Side-chain choices for a minibinder against a phage minor capsid protein

A lone tryptophan marks one edge of the binding site on this minor capsid protein, or a domain of it, from unclassified Caudoviricetes. From there the site runs along a strand and across a largely nonpolar helix.

Target sequence: MLSNFSKNIMLEAAVKNGTDVYAAASSSSSVGSELTTPRQIIIFAAASSGSIVGNTSTPITIPAGGSVSHIHLFNAATGGDWLGTFALTVPETYGSEGSLNVTGLTITLG

Starting 65-residue minibinder: MSFYFIFKSIEPMRRMARGYIEKHPEYRREGEILLEELEEYDGKEFSLEDANELFRKVEERLRRS

Predicted structure:
């Protein structure tokens, strides 16, 4: 079992290492399902007890007809490296243009 | 949750471990073991599978002491 020290280091090295991390809305767990809408910076607090929590400050714009079930994390506004994918608790389909603010996105190492 | 780490280098982990040892001497032994094991990956990409193996080795070595 990883110690909290090692878990916290790994989490911060991944998503709190001085390089901006971006949240991307997606209609599935596949990175190819990323919606055509600008990614938004997600800011992580310090890792603690093997968990790290992120929040967007600027909401992601979801176009009309957009279906969002997952969030992908990348290390660039466009392109970049894929860091991970997270299922939303409540997937949503937007009948008209809307905003999605990612709050409490938690990465936990077990 | 599908979480995927791709580190282009081990430098962020190396930097974080060094900083933590200086501020938290109680983790010195674990941090030093981690730094030693990280040398295998110097100049290489580092995956989640690599991280799991690395931390398993660190934990095993720490428990032996």
């Amino acid at each position: 079992m990883l110690s909290n020290f090692s878990k916290n280091i790994m989490l911060e090295a991944a998503v709190k290492n001085g390089t901006d991390v971006y949240a991307a809305a997606s209609s599935s767990s596949s990175v190819g399902s990323e919606l055509t809408t600008p990614r938004q910076i997600i800011i992580f607090a310090a890792a603690s007890s093997g968990s790290i929590v992120g929040n967007t400050s600027t909401p992601i714009t979801i176009p009309a007809g957009g279906s969002v079930s997952h969030i992908h994390l990348f290390n660039a506004a466009t392109g970049g490296d894929w860091l991970g994918t997270f299922a939303l608790t409540v997937p949503e389909t937007y009948g008209s243009e809307g905003s999605l603010n990612v709050t409490g996105l938690t990465i936990t190492l077990g | 949750m599908s979480f995927y780490f791709i580190f282009k280098s081990i430098e962020p982990m190396r930097r974080m471990a060094r900083g933590y040892i200086e501020k938290h001497p109680e983790y010195r032994r674990e941090g030093e073991i981690l730094l030693e094991e990280l040398e295998e990956y110097d100049g290489k990409e580092f995956s989640l599978e690599d991280a799991n193996e690395l931390f398993r080795k660190v934990e095993e070595r720490l428990r032996r002491s």

All structures and outcomes here were computed rather than measured, and real binding may differ. Mutations refer to the binder, and each variant was compared with the parent sequence, the best design up to that point.

The first variant, F3E, replaced a strand phenylalanine that lay against target Gly84, Phe86 and Ile107. It came out far ahead in the prediction and became the parent sequence. Glu3 touched only target Phe86, while binder Phe5 left target Met10 for Val15 and Ile107. Removing one ring may have let the other settle between the target's helix and sheet.

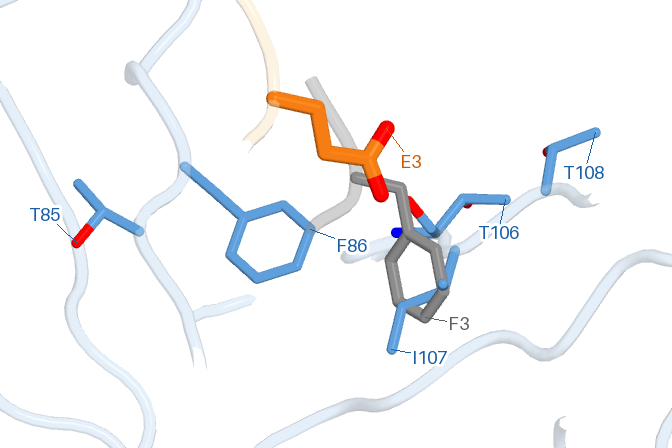
F3E, with the old binder laid onto the new pose, shows the old side chain in gray, the new in orange, and target residues including Phe86 and Ile107 in blue. These views use one predicted model apiece and draw its polar contacts as dashes; the description keeps to bonds found in a majority of the models.

Y4T/Y20W/A51V changed a tyrosine on target Trp82 and Gly84, another on target Phe5 and Ile9, and an alanine grazing target Met10 and Leu109. The variant scored far below the parent sequence. Thr4 lost Gly84 but kept its backbone hydrogen bond to target Thr85, Trp20 kept both partners, and Val51 met Leu109. These contacts did not explain the drop.

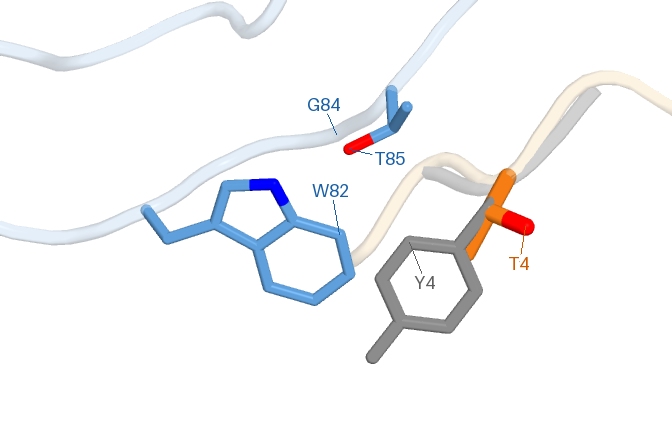
Y4T is shown with target Trp82, Gly84 and Thr85.

In F5W/K8H, the original phenylalanine sat among target Ala14, Val15, Leu83 and Ile107, and the loop lysine lay along target Asp81 and Leu83. The pair was predicted to be very damaging. Trp5 traded Val15 and Leu83 for Phe86, while His8 left Leu83 and hydrogen-bonded to the target's Trp82 backbone. Tryptophan may have been too large for the pocket, though either mutation could have been responsible.

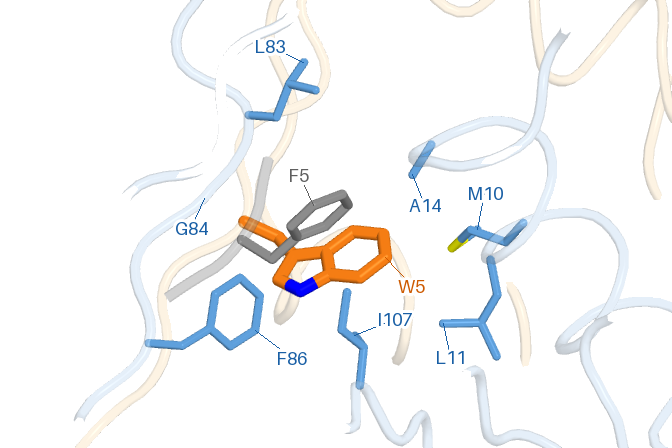
F5W appears among target Ala14, Leu83, Phe86 and Ile107.

F5V/R15M/N52L altered the same phenylalanine and two helix residues that hydrogen-bonded to the target backbone, Arg15 at Asn17 and Asn52 at Gly110. It fell far behind in the prediction. No reliable complex emerged, so a poorly filled pocket and lost hydrogen bonds remained only possible causes.

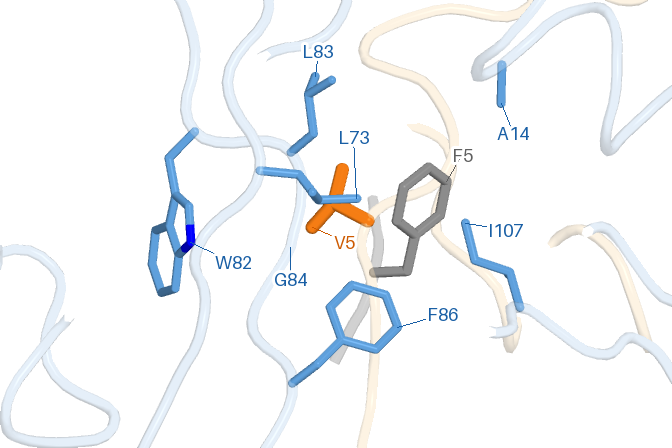
F5V is laid onto the earlier design's pose, near target Ala14, Leu83 and Ile107.

P12I replaced a proline in the first helix that rested on target Ala13. On its own, it scored far below the parent sequence. Ile12 kept Ala13 and added target Asn17, so the cost may have come from losing proline's rigid backbone or compact shape.

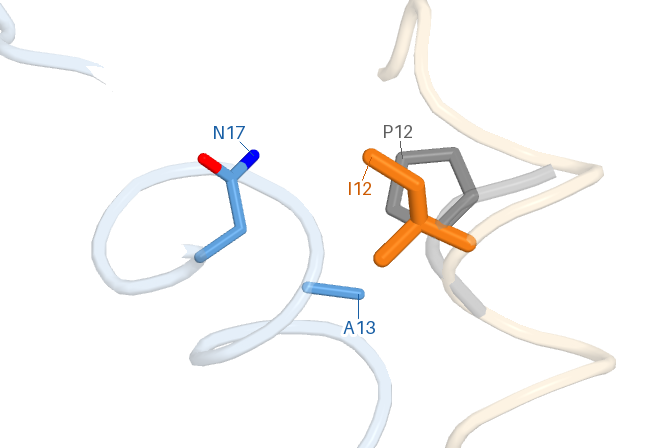
P12I is drawn beside target Ala13 and Asn17.

E30L exchanged a second-helix glutamate that hydrogen-bonded to target Ser3 and Ser6 and touched target Phe5. The mutation was predicted to be highly damaging. Leu30 reached only target Leu2. The glutamate probably satisfied polar groups at the start of the target helix, which a hydrocarbon side chain cannot do.

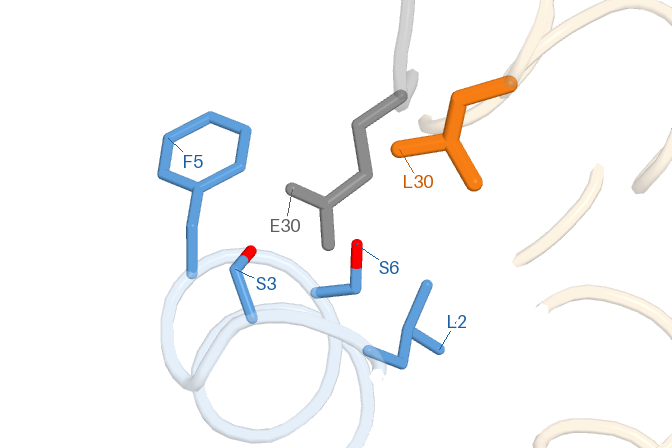
E30L is shown with target Leu2, Ser3, Phe5 and Ser6.

E3T swapped the strand glutamate on target Phe86 for threonine. This variant came out behind in the prediction. Thr3 still touched Phe86, while binder Tyr4 slipped off target Gly84. The negative charge may have been useful, though the contacts showed no partner for it.

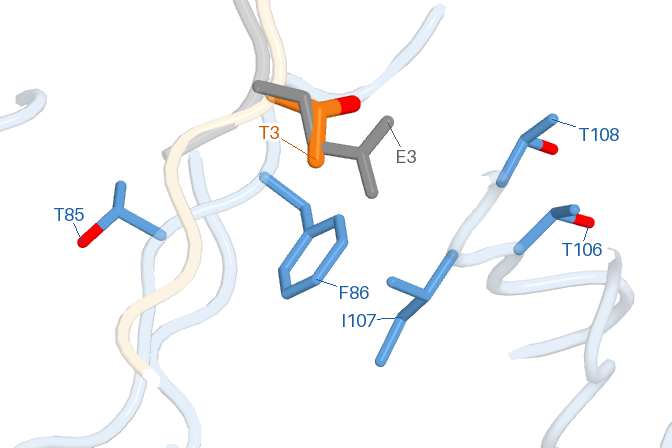
E3T appears near target Thr85, Phe86 and Ile107.

M1N/E3T/Y4E combined that mutation with changes to the terminal methionine, on target Ala87, and the tyrosine on target Trp82 and Gly84. It scored above the parent sequence, and all three mutations were carried forward. Asn1 only brushed Ala87, Glu4 kept Trp82 and the backbone bond to target Thr85, and binder Ile6 also reached Trp82. Since E3T alone had been unfavorable, the gain presumably involved M1N or Y4E, perhaps by keeping an acid on the strand.

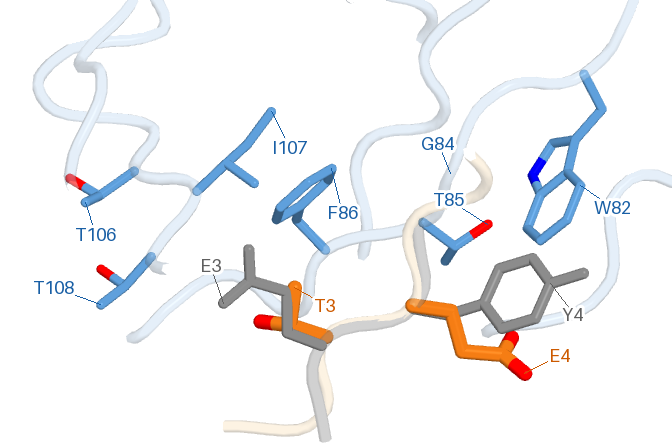
Y4E and E3T are drawn with target Trp82, Thr85 and Phe86.

M13W/A51F enlarged two helix residues, a methionine on target Met10 and Ala13 and the alanine near target Met10 and Leu109. The prediction put it far behind. It gave no dependable binding pose, possibly because the rings crowded the target helix.

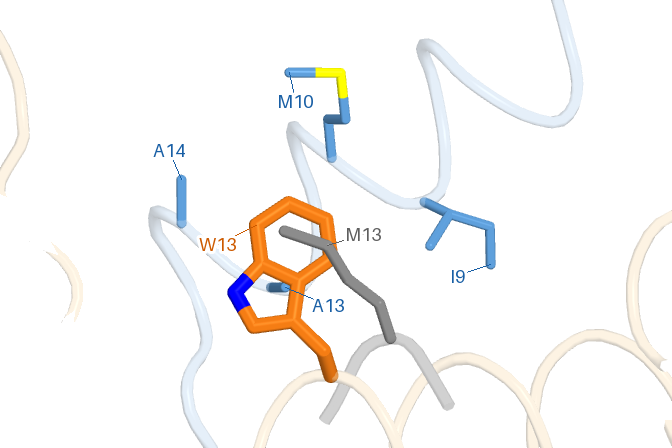
M13W is shown with target Ile9, Met10, Ala13 and Ala14.

F7I/K8R/F55H changed a loop phenylalanine on target Met10, Ala14 and Leu109, the lysine on target Asp81 and Leu83, and a third-helix phenylalanine on target Ser6, Lys7, Met10 and Leu109. Together they were predicted to be severely damaging. Ile7 retained only Ala14 and His55 only Lys7, while Arg8 bonded to the target's Trp82 backbone. Reduced nonpolar cover over Met10 and Leu109 was a likely cause.

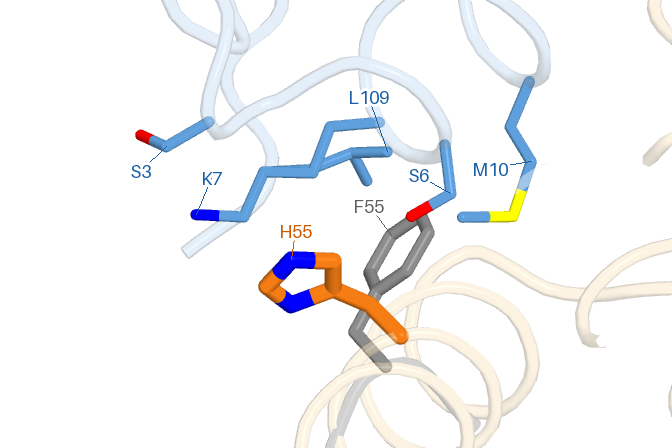
F55H appears among target Ser6, Lys7, Met10 and Leu109.

M13V/A51W revisited the methionine and alanine flanking target Met10. It scored far below the parent sequence, and the binder could not be placed with confidence. Each variant enlarging Ala51 had fared badly, suggesting limited room there, although none changed it alone.

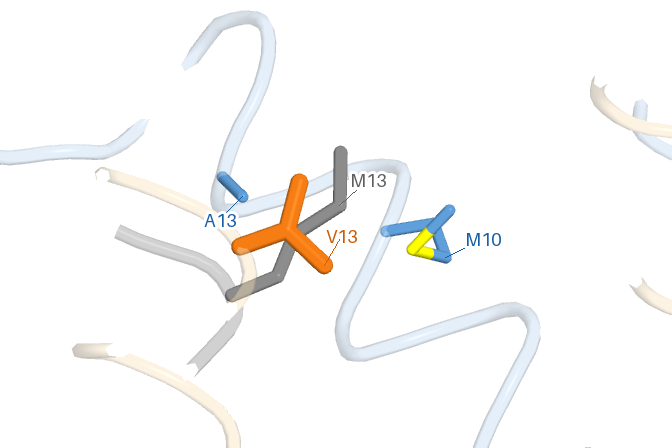
M13V is drawn beside target Met10 and Ala13.

R15A/L48I altered two helix residues then in only glancing contact, Arg15 with target Asn17 and Leu48 with target Ile107 through Leu109. The pair was predicted to be tolerated, scoring about level, and was not kept. Ala15 had no steady partner and Ile48 settled on Leu109, consistent with both positions being peripheral.

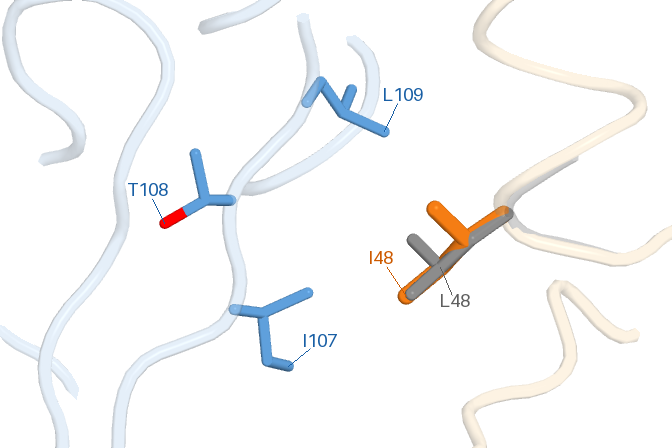
L48I is shown with target Ile107, Thr108 and Leu109.

M16W replaced a first-helix methionine lying over target Glu12 and Ala13. It came out far behind in the prediction. Trp16 kept both and added target Ile9, but binder Ala17 lost its own contact with Ile9. The bulky ring may have wedged the helices apart.

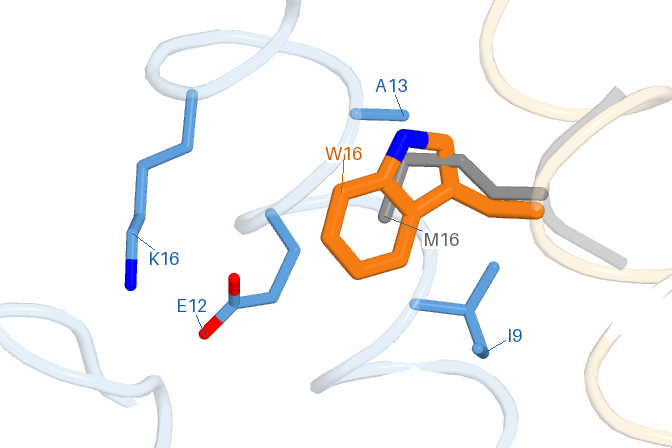
M16W appears near target Ile9, Glu12 and Ala13.

F46M/F55L exchanged a loop phenylalanine on target Met10 and the helix phenylalanine on target Ser6, Lys7, Met10 and Leu109. Predicted to be strongly advantageous, it became the parent sequence. Met46 and Leu55 kept those partners, Leu55 added target Leu2, and binder Glu59 hydrogen-bonded to the backbone of target Met1 and Leu2. Slimmer nonpolar side chains may have seated the third helix better, though neither mutation was tested alone.

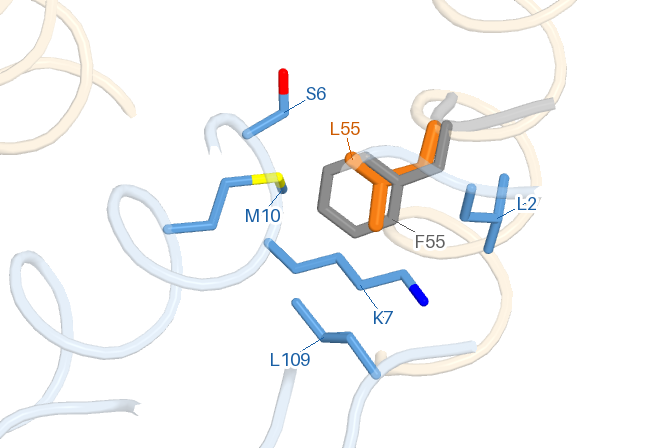
F55L is drawn among target Leu2, Ser6, Lys7, Met10 and Leu109.

K8R/Y27P/L34N changed the lysine on target Asp81 and Leu83, a loop tyrosine on target Phe5, and a helix leucine on target Ser6. The variant scored far below the parent sequence. With no trustworthy pose, the cause was unclear, but proline and asparagine could have disturbed the second helix.

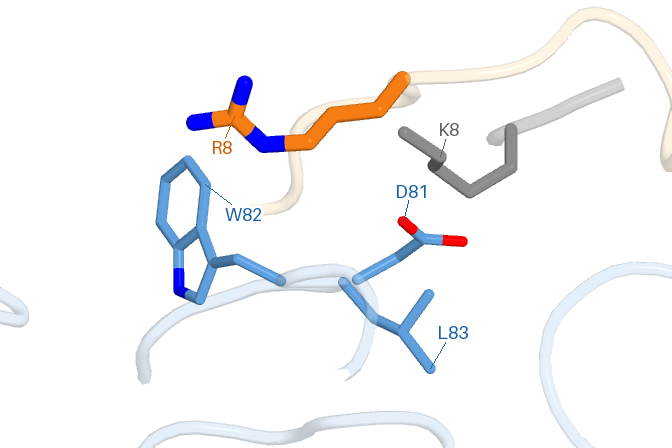
K8R is shown with target Asp81, Trp82 and Leu83.

M13A/L55F shortened the methionine on target Met10 and Ala13 and restored the ring at position 55, where leucine touched target Leu2, Met10 and their neighbors. It came out behind in the prediction. Phe55 kept all the leucine's partners, whereas binder Ala13 touched only Met10. Lost packing, renewed bulk or both may have contributed.

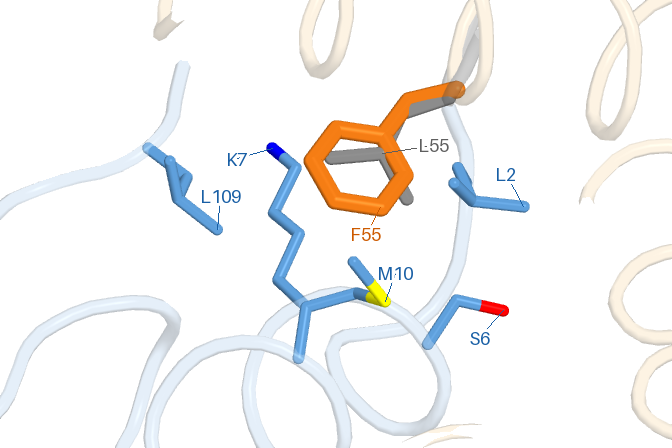
L55F appears with target Leu2, Ser6, Lys7, Met10 and Leu109.

F7L replaced the loop ring lying on target Met10, Ala14 and Leu109. This mutation was predicted to be damaging. Leu7 held Met10 and Ala14 but lost Leu109, suggesting that phenylalanine's reach helped span the patch.

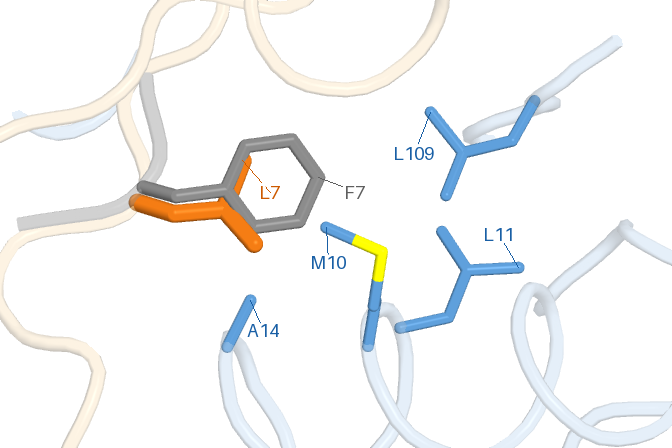
F7L is drawn near target Met10, Ala14 and Leu109.

S2T/L55V changed a serine that skimmed target Thr85 through Ala87 and the leucine on target Leu2, Ser6, Lys7, Met10 and Leu109. It scored about even with the parent sequence, which was retained. Val55 kept only Lys7, and binder Glu59 lost its bonds to the target's N-terminus. However, Thr2 touched target Phe86, and Thr2 and Thr3 bonded to the target backbone at Thr106 and Ala87, respectively. Gains along the strand may have offset losses at the helix.

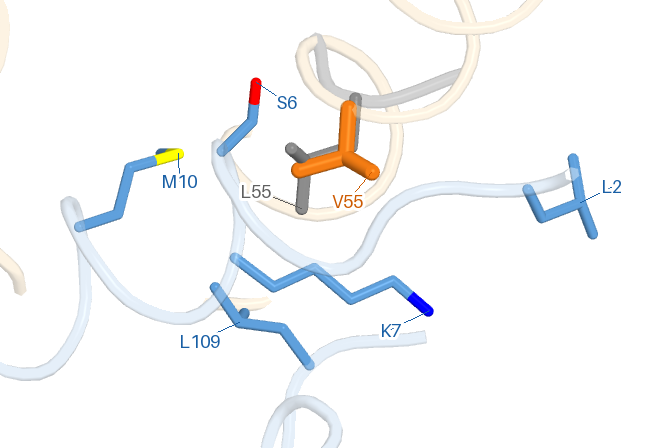
L55V is shown among target Leu2, Lys7, Met10 and Leu109.

The best design carried M1N/F3T/Y4E/F46M/F55L. It came out far ahead of the start in the prediction, with a confidently modelled interface.

Final sequence: NSTEFIFKSIEPMRRMARGYIEKHPEYRREGEILLEELEEYDGKEMSLEDANELLRKVEERLRRS

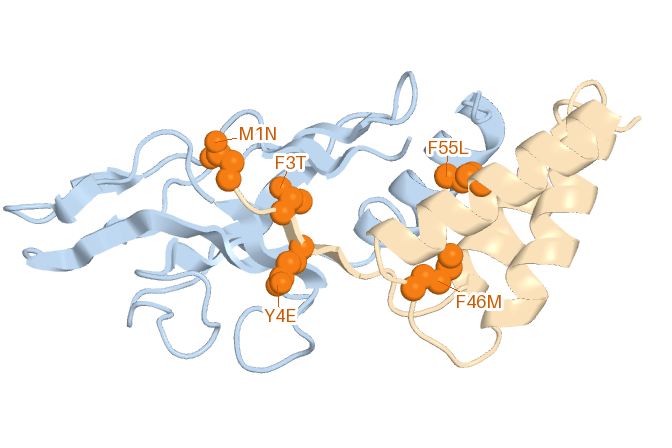
The final complex shows the target in pale blue, the binder in pale orange, and side chains that differ from the start as orange spheres.

Overall, the predictions favored a binder strand pairing through its backbone with target Leu83 and Thr85, with polar side chains at positions 3 and 4, one of them acidic. Beside it, they favored phenylalanines at binder positions 5 and 7, bridging the target helix to Ile107 and Leu109. Around target Met10, the preferred set was flexible and nonpolar, with binder Met13, Met46 and Leu55, while binder Glu30 supplied hydrogen bonds to target Ser3 and Ser6. Positions 15 and 48 appeared more forgiving.

Single mutations argued against phenylalanine at binder position 3, leucine at 7 or 30, isoleucine in place of Pro12 and tryptophan in place of Met16. Combined mutations cautioned, less directly, against resizing binder Phe5 or Met13, enlarging Ala51 or placing a polar ring at position 55.